# Substitutions in a nanobody against an HPt domain-containing protein

The target was an HPt domain-containing protein from Eubacteriales.

Target sequence: MVDFHKLRELGFDSENAKERFLGSEEFYFSCMKIYIRANDIAKLTELCRACDWENALECVHTMKGSTGNLALYGLYSHYSAMTDLFRSGEPLKAASLLPEAQEMEEKMRSAAGFYSAPEDV

Starting nanobody, numbered sequentially along the chain: DVQLQASGGGSVQAGGSLRLSCVASQNKYPIYVMGWYRQVPGSQRERVALIRTRSIVYAGSVEGRFTISRDNAKNSIYLQMNNLKPEDSAVYYCRAYSRGSYWGQGTQVTVSS

Predicted starting complex, target first:
């Protein structure tokens, strides 16, 4: 079962999500599962550890787009701020936002981990 | 669809202090990241400080002298500016990140030597 309280804490906009996904809750959560399985937060974490700032910027910019498409505006705005910091040549300051991003991503996984198909075997 | 009202600018002698305020209103959606930017004529806006729940970022030139704070109940942020220098003279802008990026009207800070 999806925890909509946790999703709203992440800035989930149900009306915007309805518009984007033609009212299909199942389609929305299938797209969210694709985002989660891509595990971009782990990729971003490793790129920042490697000081690979060019690829970190590309990764976080993709995450900004993905979370915007999923109407998760808490994550979207966070990744928008990180993108701006990378682009202004402040990669260490961008990376300093990563712990809070990791917490929000974990909360999203928890919220979505119980939206299951009837035969989730 | 976010309106930002910045205030608290003014003139002060070097070494003085000012406190800027920014109130967000008419926001249909929550505001997640807010911050202060500044601009001198002929230059691009420069980041001064950003704040989220616990993440705070300062420009190196203001760290230790400026403090950003936030009151979520009032949708407001503040910038306490201590030990002001002539180099801090600029128009200060409030910014909010929500479903998009929104800017307030500027407030002038002038620091005389």
């Amino acid at each position: 079962m999806v925890d909509f309280h946790k999703l709203r804490e992440l800035g989930f906009d149900s009306e915007n999500a309805k518009e984007r996904f033609l009212g299909s809750e199942e389609f929305y959560f299938s797209c969210m599962k694709i985002y989660i399985r891509a595990n971009d937060i782990a990729k971003l974490t490793e790129l920042c550890r490697a000081c690979d700032w060019e690829n970190a910027l590309e990764c976080v910019h993709t995450m900004k787009g993905s979370t915007g498409n999923l109407a998760l505006y808490g994550l979207y705005s966070h990744y928008s701020a990180m993108t701006d910091l990378f682009r202004s040549g402040e990669p260490l300051k961008a990376a300093s936002l990563l712990p809070e991003a990791q917490e929000m991503e974990e909360k999203m996984r928890s919220a979505a981990g119980f939206y299951s198909a009837p035969e989730d075997v | 669809d976010v309106q930002l009202q910045a205030s608290g600018g003014g003139s002060v002698q070097a070494g003085g202090s000012l406190r800027l305020s920014c109130v967000a209103s008419q926001n249909k959606y929550p505001i997640y990241v807010m911050g202060w930017y500044r601009q001198v004529p002929g230059s691009q806006r420069e980041r001064v400080a950003l704040i989220r729940t616990r993440s705070i970022v300062y420009a190196g030139s203001v760290e230790g002298r400026f403090t950003i704070s936030r009151d979520n109940a009032k949708n407001s942020i503040y910038l306490q500016m201590n030990n002001l220098k002539p180099e801090d003279s600029a128009v200060y802008y409030c910014r909010a990140y929500s479903r998009g990026s929104y800017w307030g009207q500027g407030t002038q800070v002038t620091v005389s030597s």

All structures and binding outcomes here were computed, not measured.

## Arg52Ser, Ala59Tyr and Arg99Ile

The first variant combined Arg52Ser and Ala59Tyr in CDR2 with Arg99Ile in CDR3, and predicted affinity fell. The binder's Arg52 and Arg99 had formed salt bridges with target Glu100 and Asp13, respectively, while Ala59 grazed target Lys93. The variant could not be placed reliably, leaving the cause unclear. The starting sequence remained the working design.

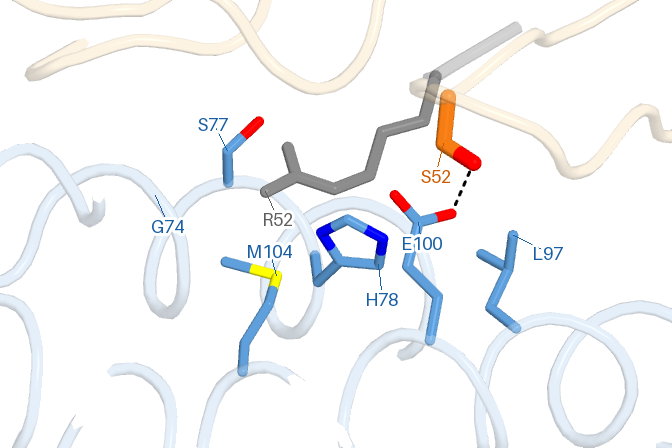
Arg52Ser near target His78, Glu100 and Met104, with the old side chain gray, the new one orange and target residues blue. Each close-up shows one of several predicted models, with close polar atoms joined by dashes; the text counts only contacts that most of the models share.

## Tyr32Phe, Thr53Asn and Arg54Lys

With Tyr32Phe in CDR1 and Thr53Asn and Arg54Lys in CDR2, predicted affinity rose. Phe32 still lay against target Gly11, Tyr73 and Gly74 but left Ser77. Asn53 gave up a hydrogen bond to target Glu100, while Lys54 gained a backbone hydrogen bond there and preserved the salt bridge to target Glu103. All three were carried forward, their individual contributions unresolved.

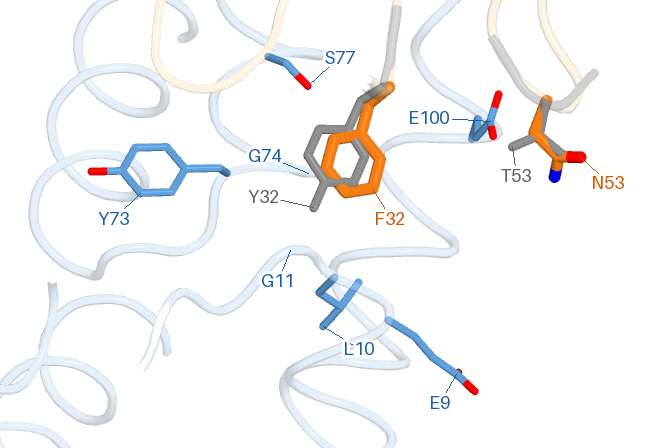
Tyr32Phe and Thr53Asn with target Gly11, Tyr73, Gly74, Ser77 and Glu100.

## Lys28Arg, Asn53Ser and Tyr58Lys

Lys28Arg in CDR1, with Asn53Ser and Tyr58Lys in CDR2, underperformed badly in silico. Of the replaced residues, only Tyr58 had made a firm contact, a backbone hydrogen bond with target Lys93. Its replacement was a plausible culprit, but no dependable complex emerged to test that.

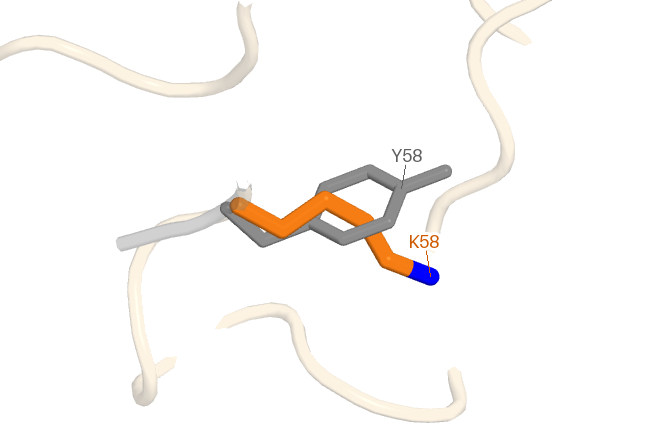
Tyr58Lys, with no target residue near enough to draw.

## Asn53Gly and Ser98Phe

Predicted affinity fell sharply with Asn53Gly in CDR2 and Ser98Phe in CDR3. Asn53 had only brushed target Glu100, and Ser98 target Tyr73, Tyr76 and Ser77. Glycine may have loosened its loop, or phenylalanine may have lacked room, though the variant's placement was too uncertain to tell.

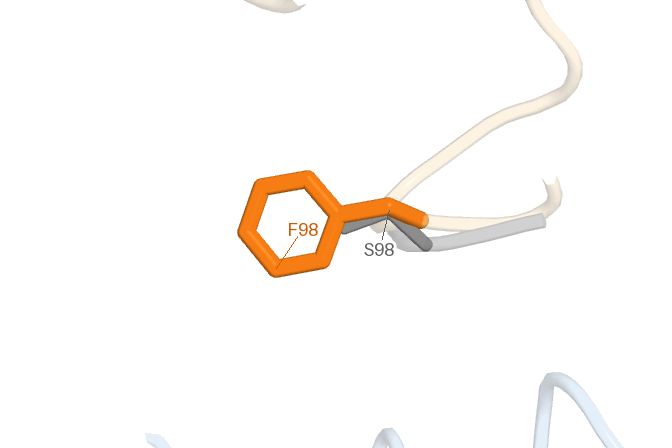
Ser98Phe overlaid on the earlier design's pose, with no target residue within drawing range.

## Ser98Gln and Arg99His

The CDR3 pair Ser98Gln and Arg99His underperformed the working design in silico. Gln98 kept serine's glancing contacts, and His99 stayed against target Tyr73, but the salt bridge to target Asp13 disappeared. Binder Arg52 also lost a hydrogen bond to the backbone of target Gly74. Either loss could have contributed.

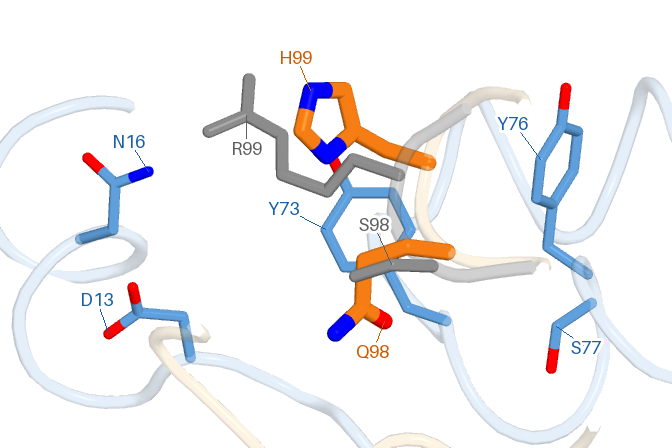
Ser98Gln and Arg99His beside target Asp13, Tyr73, Tyr76 and Ser77.

## Arg52Gly

Arg52Gly in CDR2 raised predicted affinity and joined the working design. Arginine had contacted target Gly74, His78 and Met104 and formed a salt bridge with Glu100, which glycine scarcely reached. However, binder Phe32 traded target Tyr73 for Leu10 and Met104, and binder Val33 met target His78. Removing the long, charged side chain perhaps let these nonpolar residues settle more closely.

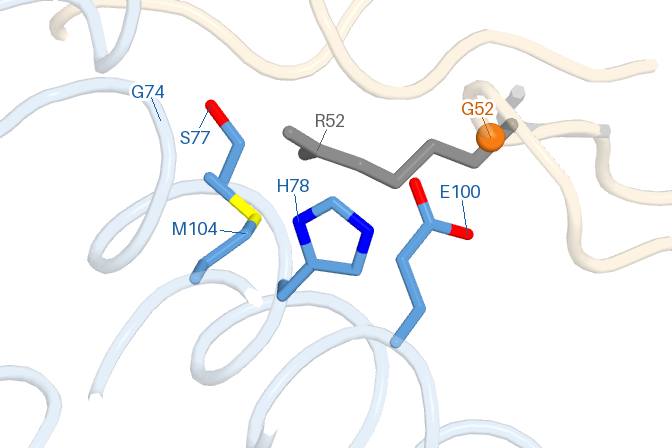
Arg52Gly among target Gly74, His78, Glu100 and Met104.

## Phe32Met and Leu50Tyr

Phe32Met in CDR1 plus Leu50Tyr in CDR2 caused a large fall in predicted affinity. Met32 retained target Leu10 and Gly74 but lost Gly11 and Met104, while Tyr50 reached target Ala81 as well as Leu85. A flat ring may suit the glycine-lined patch better than flexible methionine, although the extra bulk at position 50 could also have hurt.

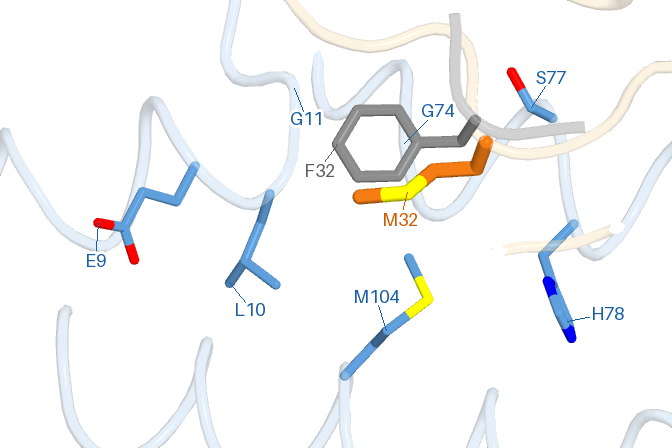
Phe32Met with target Leu10, Gly11, Gly74 and Met104.

## Phe32Asp, Lys54Gly and Tyr58Gly

A variant carrying Phe32Asp in CDR1 and Lys54Gly and Tyr58Gly in CDR2 greatly underperformed in silico. No trustworthy binding mode was found. It lacked the ring that had covered target Leu10 and Gly11, the charge paired with target Glu103, and the tyrosine beside target Lys93, so several explanations were possible.

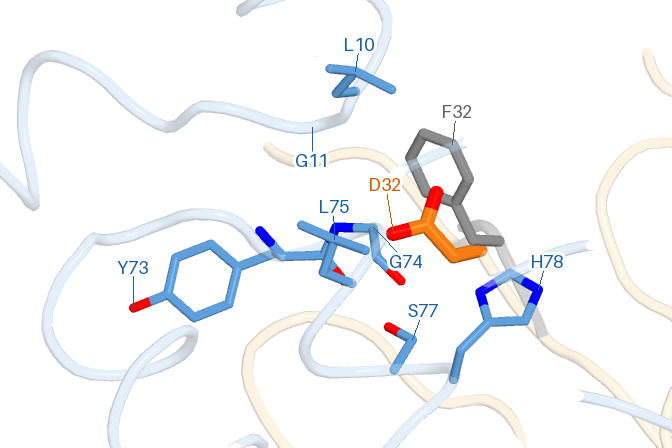
Phe32Asp superimposed on the earlier design's pose, near target Leu10, Gly11, Tyr73 and Gly74.

## Val57Pro and Tyr97Glu

After Val57Pro in CDR2 and Tyr97Glu in CDR3, predicted affinity fell steeply. Val57 had rested on target Lys93 and Leu97, while Tyr97 had spanned target Ser77, Ser80 and Ala81 and hydrogen-bonded to Asp84. Proline might have distorted the backbone, or Asp84 might have repelled glutamate, but the modelled complex was unreliable.

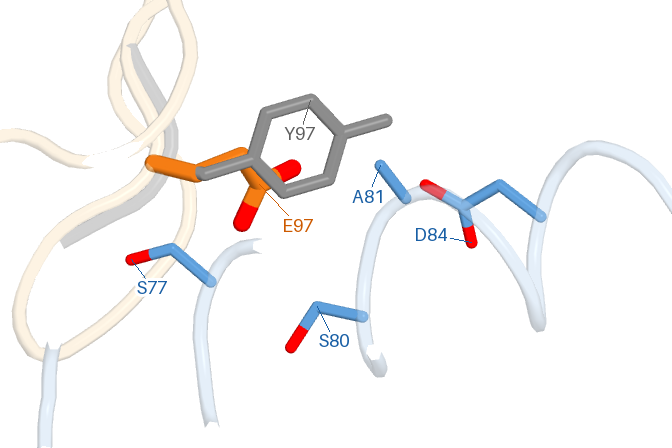
Tyr97Glu laid onto the earlier design's pose, beside target Ser77, Ser80, Ala81 and Asp84.

## Phe32Tyr and Leu50Val

Together, Phe32Tyr in CDR1 and Leu50Val in CDR2 lowered predicted affinity. Tyr32 gained hydrogen bonds to the backbone of target Arg8, Glu9 and Gly11 but left Met104. The shorter Val50 lost target Leu85, which binder Val57 picked up, and binder Val33 lost target His78. The new polar contacts apparently did not repay the lost packing.

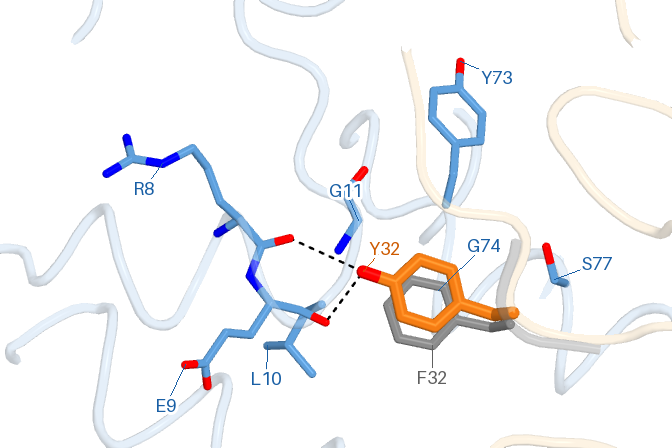
Phe32Tyr alongside target Arg8, Glu9, Leu10 and Gly11.

## Asn53Thr

On its own, the CDR2 reversion Asn53Thr underperformed in silico. Threonine kept the backbone hydrogen bond that Asn53 by then made with target Glu100 and added a side-chain bond. Binder Phe32 slipped off target Gly11, but the contacts did not clearly explain the decline.

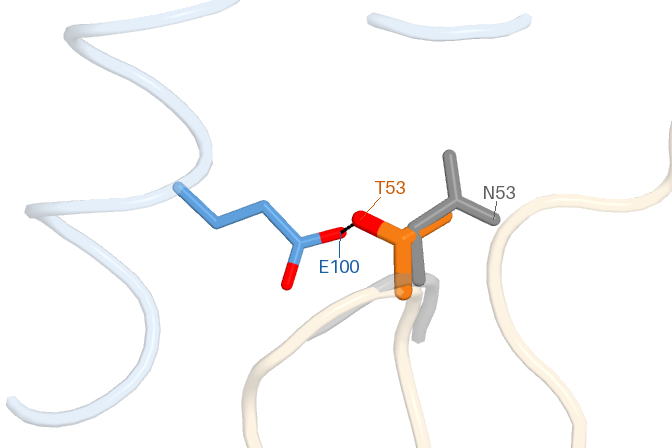
Asn53Thr next to target Glu100.

## Arg99Ser

Arg99Ser in CDR3 left predicted affinity essentially unchanged and was not adopted. In this working design, Arg99 leaned on target Tyr73 without a salt bridge, and serine preserved that contact. Binder Tyr29 gained Tyr73 as binder Phe32 lost target Gly11. Arginine's charge seemed dispensable in this setting.

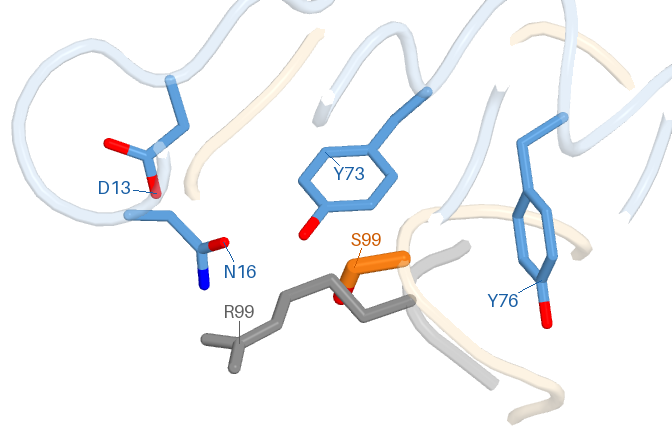
Arg99Ser with target Asp13, Asn16, Tyr73 and Tyr76.

## Tyr29Asn

Predicted affinity rose with Tyr29Asn in CDR1, and the substitution was kept. Tyrosine had hydrogen-bonded to target Asp13, whereas asparagine merely skimmed target Arg8, Glu9 and Gly11. The benefit may have come from a shift of the loop: binder Ile31 reached target Met104, and binder Val33 formed a backbone hydrogen bond with target Ser77. Meanwhile, Phe32 exchanged target Leu10, Gly11 and Met104 for Tyr73.

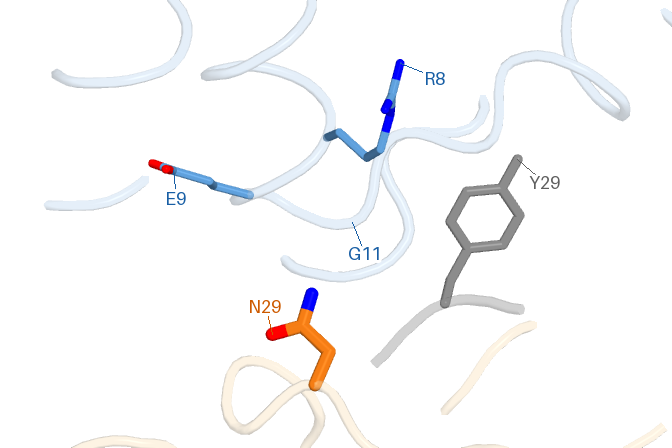
Tyr29Asn near target Arg8, Glu9 and Gly11, with the old binder laid onto the new pose.

## Ser55Ile

The single CDR2 substitution Ser55Ile sent predicted affinity sharply down. Isoleucine touched target Ser96, Leu97, Pro99 and Glu100 and kept the backbone hydrogen bond to Glu100, but serine's side-chain bond to it vanished. Binder Ile31 also lost target Met104. A small hydroxyl group probably suited this acidic site better than hydrophobic bulk.

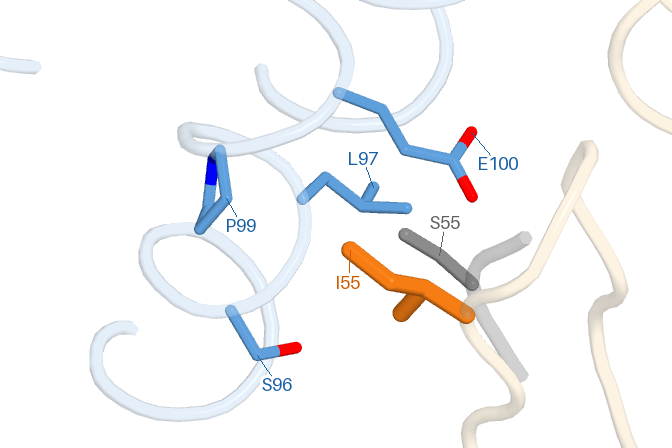
Ser55Ile against target Ser96, Leu97, Pro99 and Glu100.

## Tyr97Phe

Tyr97Phe in CDR3 underperformed in silico. The ring still covered target Ser77, Ser80 and Ala81, but lost its hydrogen bond and packing with Asp84, and binder Ile31 left target Met104. Since only a hydroxyl had been removed, its bond to the carboxylate likely mattered.

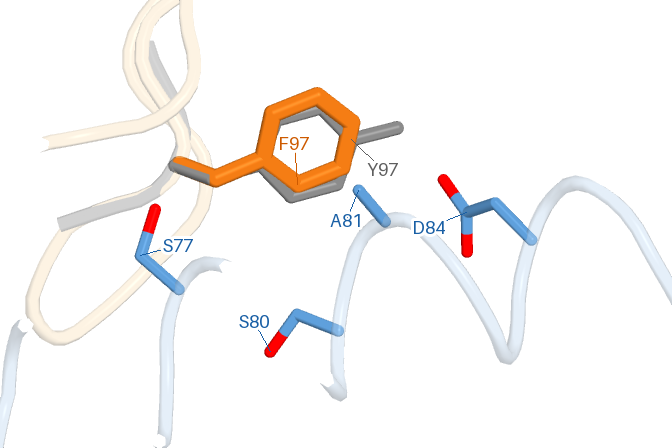
Tyr97Phe over target Ser77, Ser80, Ala81 and Asp84.

## Tyr58Asp and Arg95Gly

Combining Tyr58Asp in CDR2 with Arg95Gly in CDR3 greatly lowered predicted affinity. Asp58 lost the backbone hydrogen bond with target Lys93, and Gly95 could not replace arginine's salt bridge to target Asp84. Both losses may have counted, but neither substitution was tested alone.

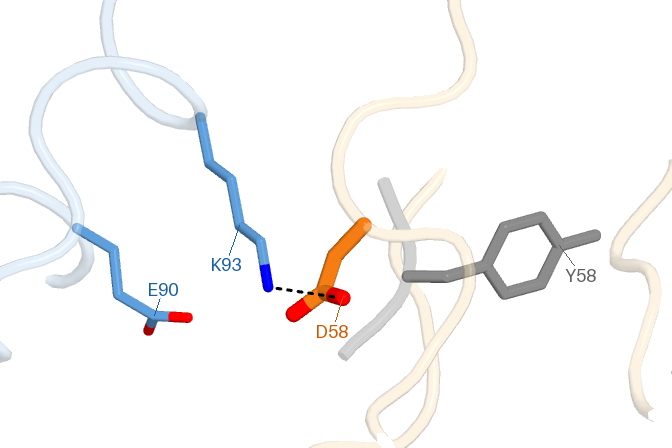
Tyr58Asp near target Glu90 and Lys93.

## Gly52Leu and Asn53Thr

The CDR2 pair Gly52Leu and Asn53Thr outperformed the working design in silico, and both were kept. Leu52 nestled against target His78 and Leu97, beyond glycine's reach, while Thr53 retained the backbone bond to target Glu100. In CDR1, Asn29 hydrogen-bonded to target Asp13 and Phe32 returned from target Tyr73 to Leu10 and Gly11, although Ile31's packing and Val33's hydrogen bond were lost. Because Asn53Thr alone had underperformed in an earlier background, leucine's nonpolar packing was the likelier source of the gain.

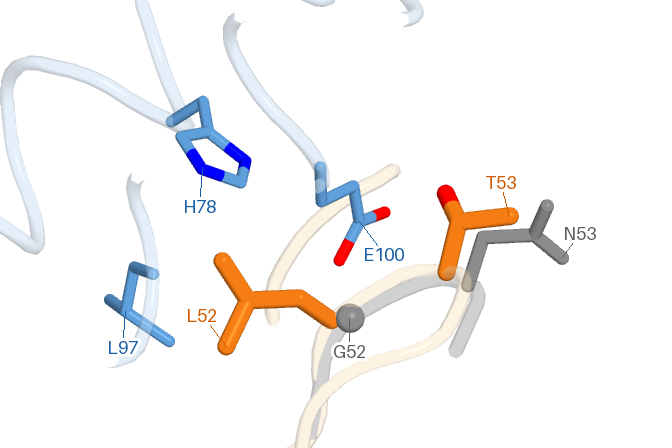
Gly52Leu and Asn53Thr with target His78, Leu97 and Glu100.

## The resulting design

That last variant was the best overall, with predicted affinity far above the starting nanobody's. Its net substitutions were Tyr29Asn, Tyr32Phe, Arg52Leu and Arg54Lys, and its interface was modelled with confidence.

Final sequence: DVQLQASGGGSVQAGGSLRLSCVASQNKNPIFVMGWYRQVPGSQRERVALILTKSIVYAGSVEGRFTISRDNAKNSIYLQMNNLKPEDSAVYYCRAYSRGSYWGQGTQVTVSS

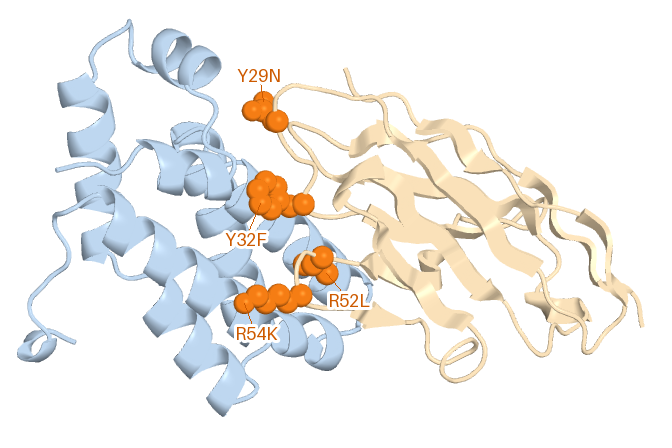
The whole final complex, with the target pale blue, the binder pale orange and side chains that differ from the start as orange spheres.

## What this target wants from a binder

The predictions favored nonpolar packing at two binder positions: phenylalanine at 32, over target Leu10, Gly11 and Gly74, and leucine at 52, against target His78 and Leu97. At 52, even glycine outperformed arginine.

They also favored hydroxyls facing the target's carboxylates, with single substitutions supporting binder Ser55 at Glu100 and Tyr97 at Asp84. Binder Lys54, Arg95 and the unvaried framework Arg47 supplied salt bridges to target Glu103, Asp84 and Glu90, respectively, though none was tested alone. Binder Leu50, Val57 and Tyr58 looked worth keeping, on the evidence of combined substitutions only. Asparagine was preferred to tyrosine at 29, and position 99 tolerated serine.

The predictions argued against hydrophobic bulk at 55, removing the hydroxyl at 97 and, less certainly, losing the rings at 32 and 58. Extra contacts alone were a poor guide, since several variants gained packing or hydrogen bonds while predicted affinity fell.